Side-chain recognition between a minibinder and anthranilate synthase

The surface covered by the binder lay on the amidotransferase component of a bacterial anthranilate synthase. It took in one face of a helix bearing aromatic and polar side chains, the loop leading into that helix, a partly hydrophobic loop nearby and portions of neighbouring strands.

The target sequence was: MKILVFDNYDSFTYNLVQILEQITDGEIDVVRNDQISLEEIAKYDKIILSPGPGIPQEAGILLDLIKTYAPTKPIFGVCLGQQAIAEAFGGSLINLSETYHGVATESHQIKEHAIFKNLPKTLEVGRYHSWAVNPEDFPDELEITSVDDKGMIMSLKHKIYNLHAVQYHPESILTPEGKEILKNFMKI

The starting design, a helical minibinder of 65 residues, was: RREYTPEEIKLLKFIDEKLNGLAYIKDHPEADKKVYDEAAEQARKAMKELGMDEEFKEFLKALNQ

The binder's first helix made most of the contacts, reaching from target Ile173 and Leu174, past Phe12 and Asn15, to Tyr14 and Gln18. Each candidate was made from the best design so far, called the template, and compared with it. All structures and effects on binding were computed rather than measured.

Ala23Gln, in the first helix, ranked far lower than the starting design. The alanine had rested against target Tyr14 and Gln18, whereas the glutamine candidate could not be placed reliably on the target. A longer, polar side chain may have been too much for a space that suited a methyl group.

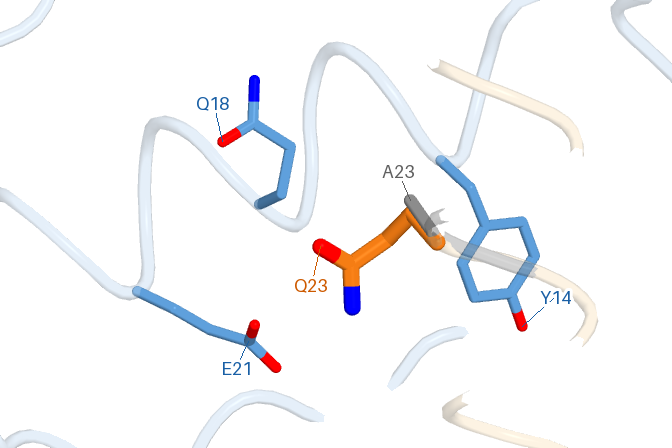
Ala23Gln is overlaid on the template's pose, with the old side chain in gray, the new one in orange and target Tyr14, Gln18 and Glu21 in blue. Each close-up shows one of several predicted models, with close polar atoms joined by dashes; the description keeps to bonds found in a majority of the models.

His28Tyr, in the loop after that helix, was predicted to weaken binding greatly. Histidine had leaned on target Tyr14, and no dependable binding geometry emerged with tyrosine. The larger ring perhaps fitted poorly there.

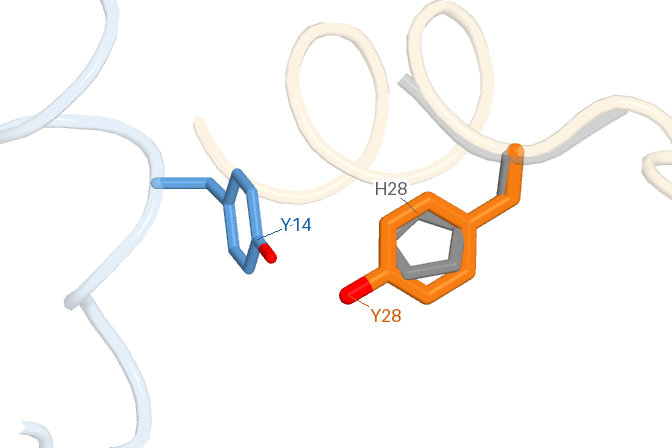
His28Tyr is laid onto the template's pose beside target Tyr14.

A candidate combining Asp16Leu and Asn20Ser in the first helix came out far behind in the prediction. Binder Asp16 had formed hydrogen bonds with target Tyr128, Ser172 and the backbone of Ile173, while binder Asn20 had bonded to the target backbone at Ser11, Tyr14 and Asn15. A leucine side chain cannot form such bonds, and serine has a shorter reach. The candidate's placement was uncertain, and the loss could not be assigned to either mutation alone.

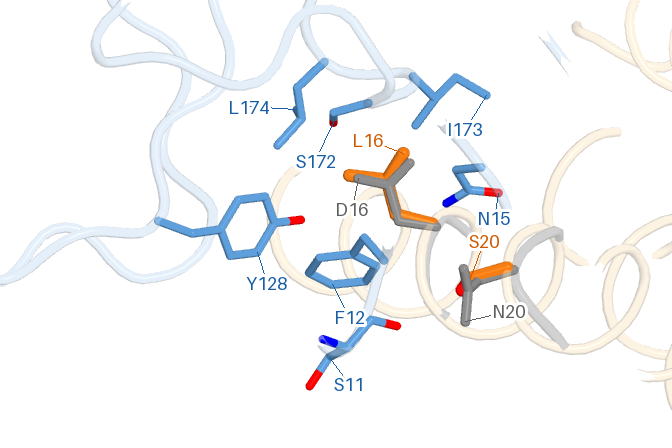
Asp16Leu and Asn20Ser are superimposed on the template's pose near target Ser11, Asn15, Tyr128, Ser172 and Ile173.

With Asn20Arg, the design was much less likely to bind, by the model. No well-defined complex was obtained. Arginine, long and charged, probably could not nestle against the target backbone as the compact amide had.

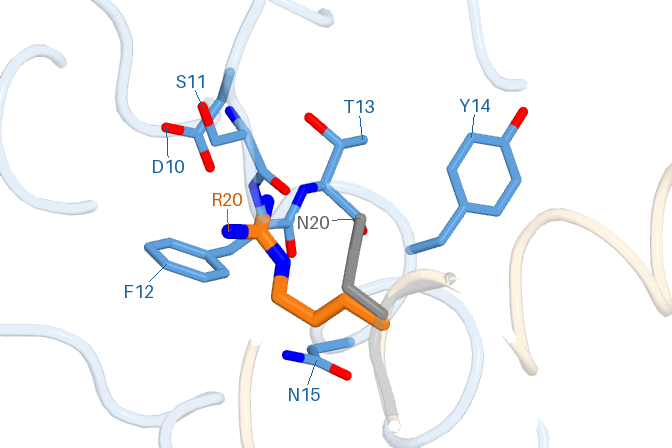
Asn20Arg is overlaid on the template's pose alongside target Asp10 through Asn15.

Glu17Gln, also in the first helix, ranked far lower. Glutamate had lain against target Phe12, and the glutamine candidate had no trustworthy placement. The mutation removed a charge while keeping nearly the same shape, and the contacts did not explain so large an effect.

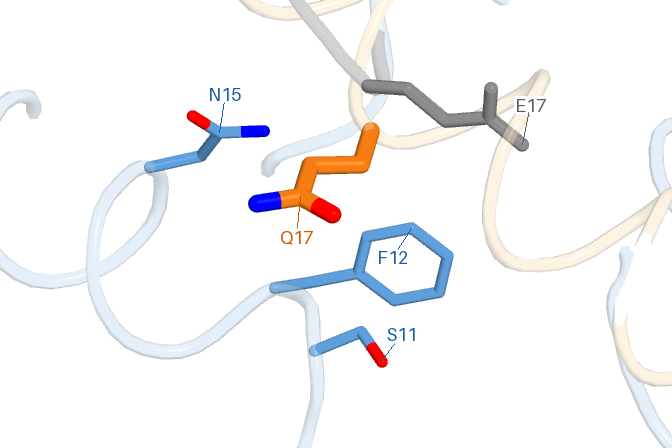
Glu17Gln is shown with target Ser11, Phe12 and Asn15.

Asp27Trp, at the end of the first helix, was predicted to stabilize the complex. Aspartate had touched target Tyr14 but held its negative charge close to that of Glu21. Tryptophan kept the Tyr14 contact and spread across target Val17, Glu21, Ile28 and Val30. Relief of charge repulsion and broader packing may both have helped. This candidate became the template.

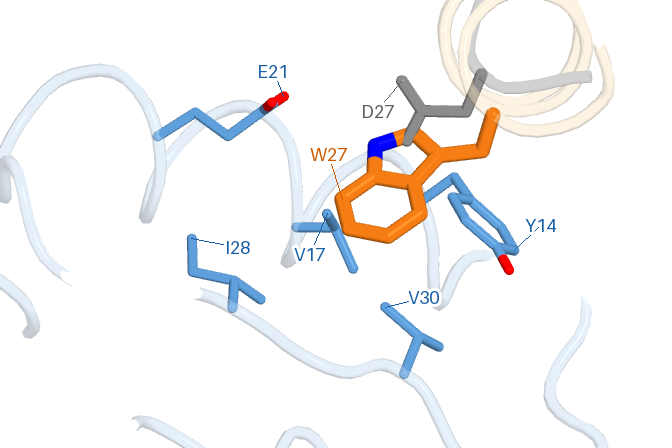
Asp27Trp is shown among target Tyr14, Val17, Glu21, Ile28 and Val30.

Gln65Asn, at the binder's C terminus, left the ranking essentially unchanged and was not retained. Neither amide made lasting contact with the target.

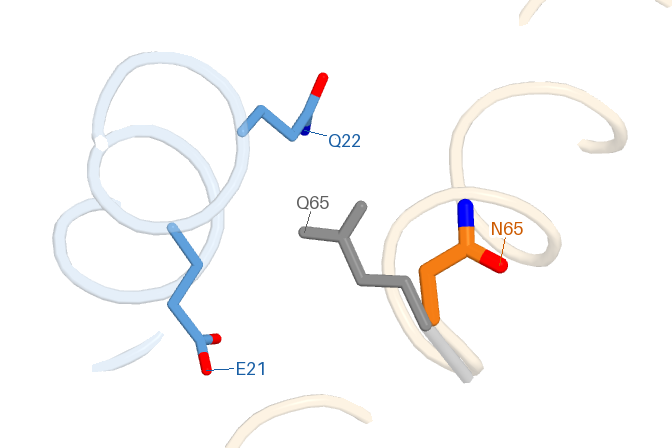
Gln65Asn is shown with target Glu21 and Gln22.

Tyr24Phe, in the first helix, came out about level in the prediction. Either ring lay against target Tyr14, suggesting that the binder's hydroxyl group added little. The template kept its tyrosine.

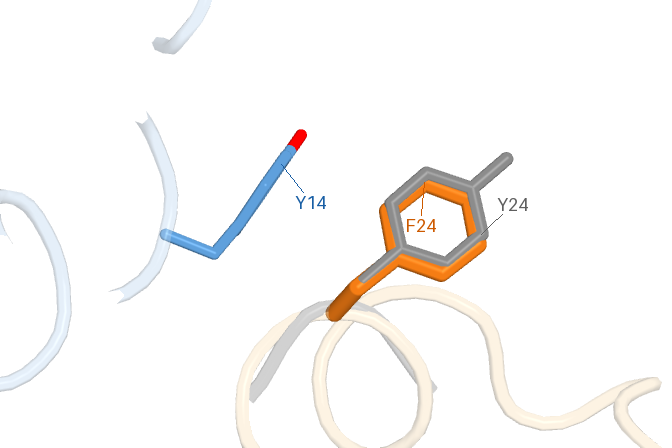
Tyr24Phe is shown beside target Tyr14.

Asn20Pro was predicted to destabilize the complex severely. Proline touched target Ser11, Phe12 and Asn15 but made none of asparagine's hydrogen bonds, and its ring may also have strained the binder helix. Among other shifts, binder Asp16 replaced Lys13 in packing against target Tyr128, and binder His28 exchanged packing with target Tyr14 for a hydrogen bond.

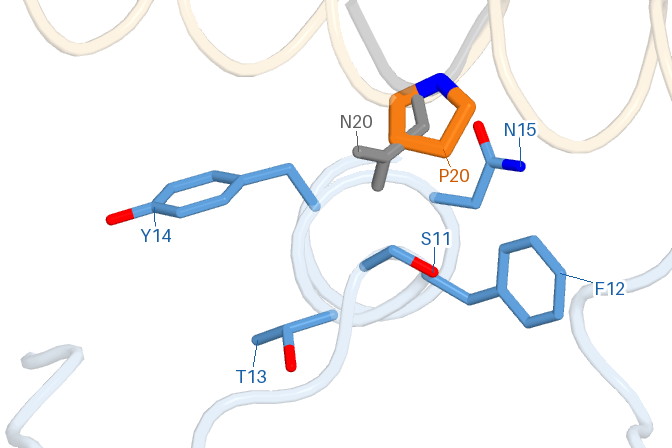
Asn20Pro is shown alongside target Ser11 through Asn15.

The Ile9Tyr candidate was more likely to bind, by the model. Early in the first helix, isoleucine had only grazed target Gly102, Ala104 and Leu174. Tyrosine settled against Val103, Ala104 and Leu174 and formed a hydrogen bond to the Ala104 backbone, so its greater reach and polar tip appeared to suit this strand. Binder Arg1 and Met47 also gained contact with target Glu106 and Ile173, respectively, while binder Asp16 lost its packing against Ile173. The mutation joined Asp27Trp in the template.

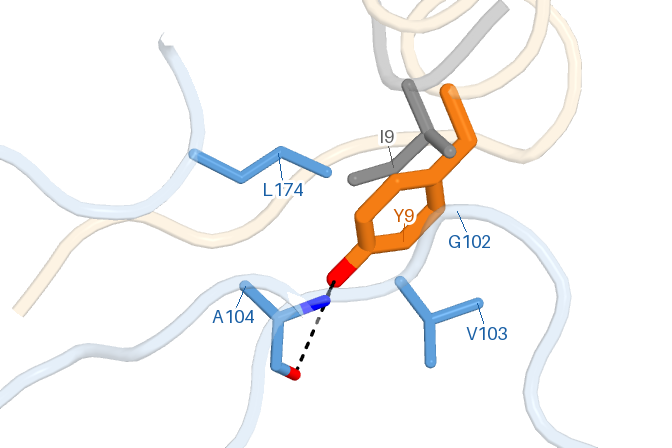
Ile9Tyr is shown with target Gly102, Val103, Ala104 and Leu174.

Phe59Tyr, in the third helix, made no appreciable difference to predicted binding and was set aside. The ring's contact with target Gln18 became marginal, while binder Arg1 picked up target Glu124. Close packing by this ring seemed dispensable.

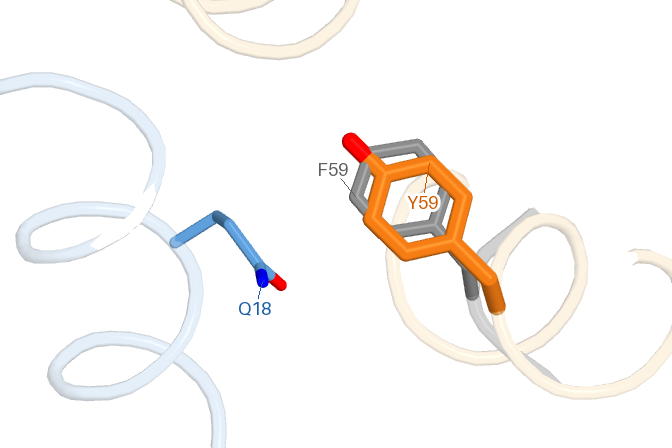
Phe59Tyr is shown beside target Gln18.

Val35Glu, in the second helix, ranked about the same as the template and was not carried forward. Neither residue engaged the target steadily, which probably explained why the added charge was tolerated.

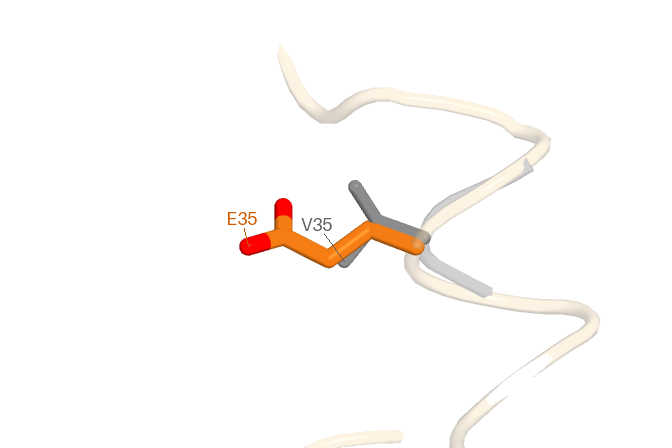
Val35Glu is shown with no target residue near enough to be drawn.

Together, Leu12Trp in the first helix and Phe59Gln in the third were predicted to weaken binding sharply. Tryptophan met target Ile173 and Leu174, as leucine had, but glutamine gave up phenylalanine's contact with target Gln18. Binder Met52 lost touch with Ile173, while binder Ala62 and Leu63 gained contacts with Gln18. The bulky indole may have disturbed the fit around Ile173, or the glutamine may have altered the third helix's packing, but the effects were not separated.

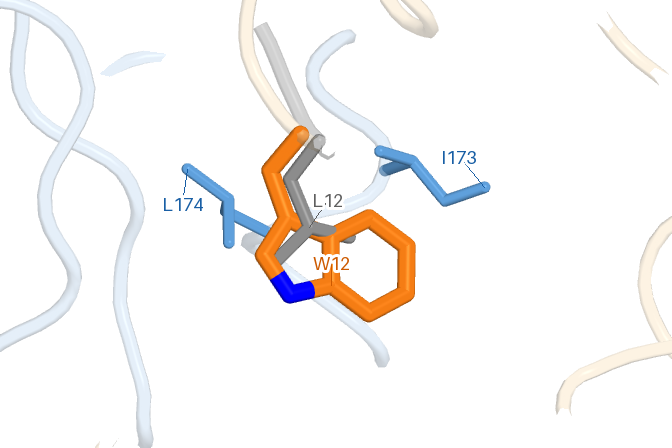
Leu12Trp is shown with target Ile173 and Leu174.

With Trp27Lys, the design was about as likely to bind as the template, by the model. Lysine lost the contacts with target Val17, Ile28 and Val30, but stayed against Tyr14 and Glu21 and formed a salt bridge with the latter. Charge pairing apparently made up for the smaller hydrophobic contact, and both residues avoided the original aspartate's repulsion. Tryptophan remained in the template.

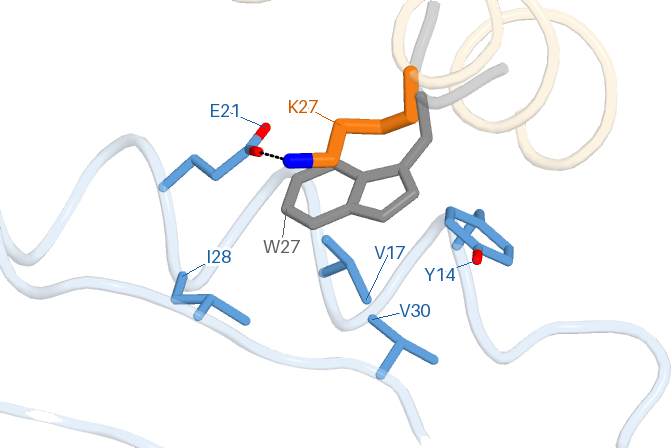
Trp27Lys is shown among target Tyr14, Val17, Glu21, Ile28 and Val30.

Asn20Ser, this time alone, ranked lower. In this template, asparagine formed hydrogen bonds to the backbone of target Ser11, Thr13, Tyr14 and Asn15. Of these, serine kept only the bond to Ser11, although its own backbone still bonded to Asn15. Preserving part of the network may explain why the setback was milder than with arginine or proline.

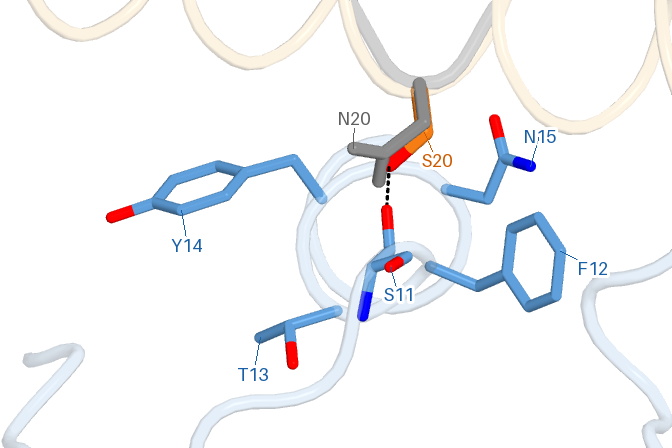
Asn20Ser is shown alongside target Ser11 through Asn15.

The pair Leu19Tyr and Leu22Met, both in the first helix, came out ahead in the prediction and entered the template. Leu19 had brushed target Asn15, and tyrosine made only glancing contact with Asn15 and Ile173. Position 22 had no persistent target contact before or after. Binder Arg1, Ile15 and Phe59 lost their contacts with target Glu106, Ile173 and Gln18, respectively. The contacts did not account for the gain, and neither mutation could be credited alone.

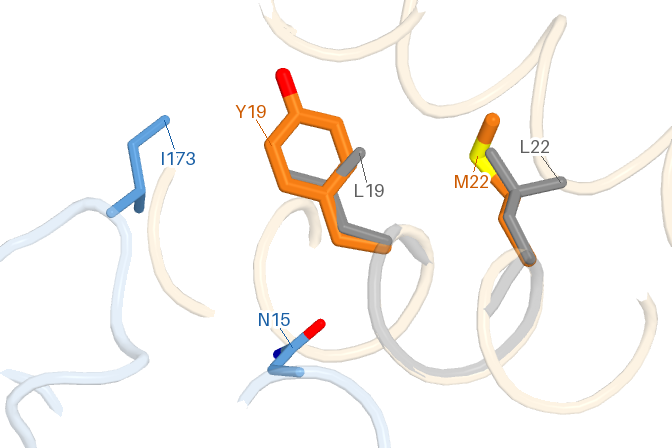
Leu19Tyr and Leu22Met are shown with target Asn15 and Ile173.

Tyr24Asp fell far behind in the prediction. The ring that had rested on target Tyr14 was gone, and the binder's position could no longer be established. Since phenylalanine had served about as well as tyrosine, the likely cause was the exchange of an aromatic surface for a small, charged group.

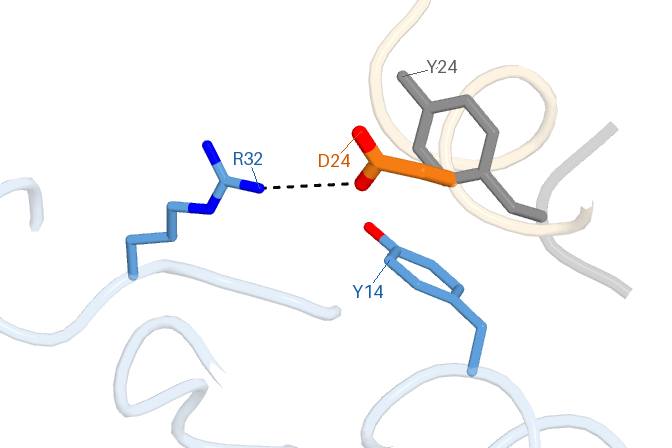
Tyr24Asp is shown with target Tyr14 and Arg32.

The best design overall carried Ile9Tyr, Leu19Tyr, Leu22Met and Asp27Trp. It ranked far higher than the starting design, and its interface was predicted with confidence.

Its sequence was: RREYTPEEYKLLKFIDEKYNGMAYIKWHPEADKKVYDEAAEQARKAMKELGMDEEFKEFLKALNQ

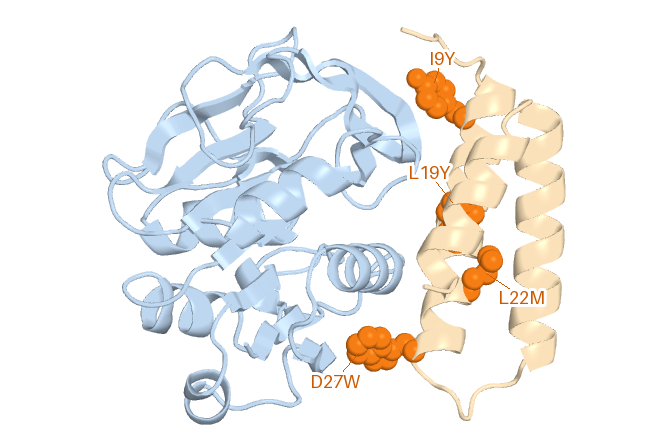
The whole final complex is shown with the target in pale blue, the binder in pale orange and the side chains that differ from the start as orange spheres.

The predictions favored a binder helix with a polar centre and close packing on either side. At the centre, Asn20 bonded to the target backbone and outranked serine, arginine and proline. Binder Asp16 bonded to target Tyr128, Ser172 and Ile173, although it was never changed alone, and glutamate was strongly preferred to glutamine at position 17.

Around target Tyr14, the model favored a small alanine at binder position 23, an aromatic ring at 24 and histidine over tyrosine at 28. Position 27 was served by either a broad tryptophan or a lysine paired with target Glu21. At the helix's other end, tyrosine was preferred at position 9, where it reached the target strand at Ala104, while binder Leu12, Met47 and Met52 gave target Ile173 hydrophobic cover. Tyr19 with Met22 was favored only as a tested pair. The predictions argued against replacing Asn20, placing glutamine at 23 or aspartate at 24 or 27, and combining Trp12 with Gln59.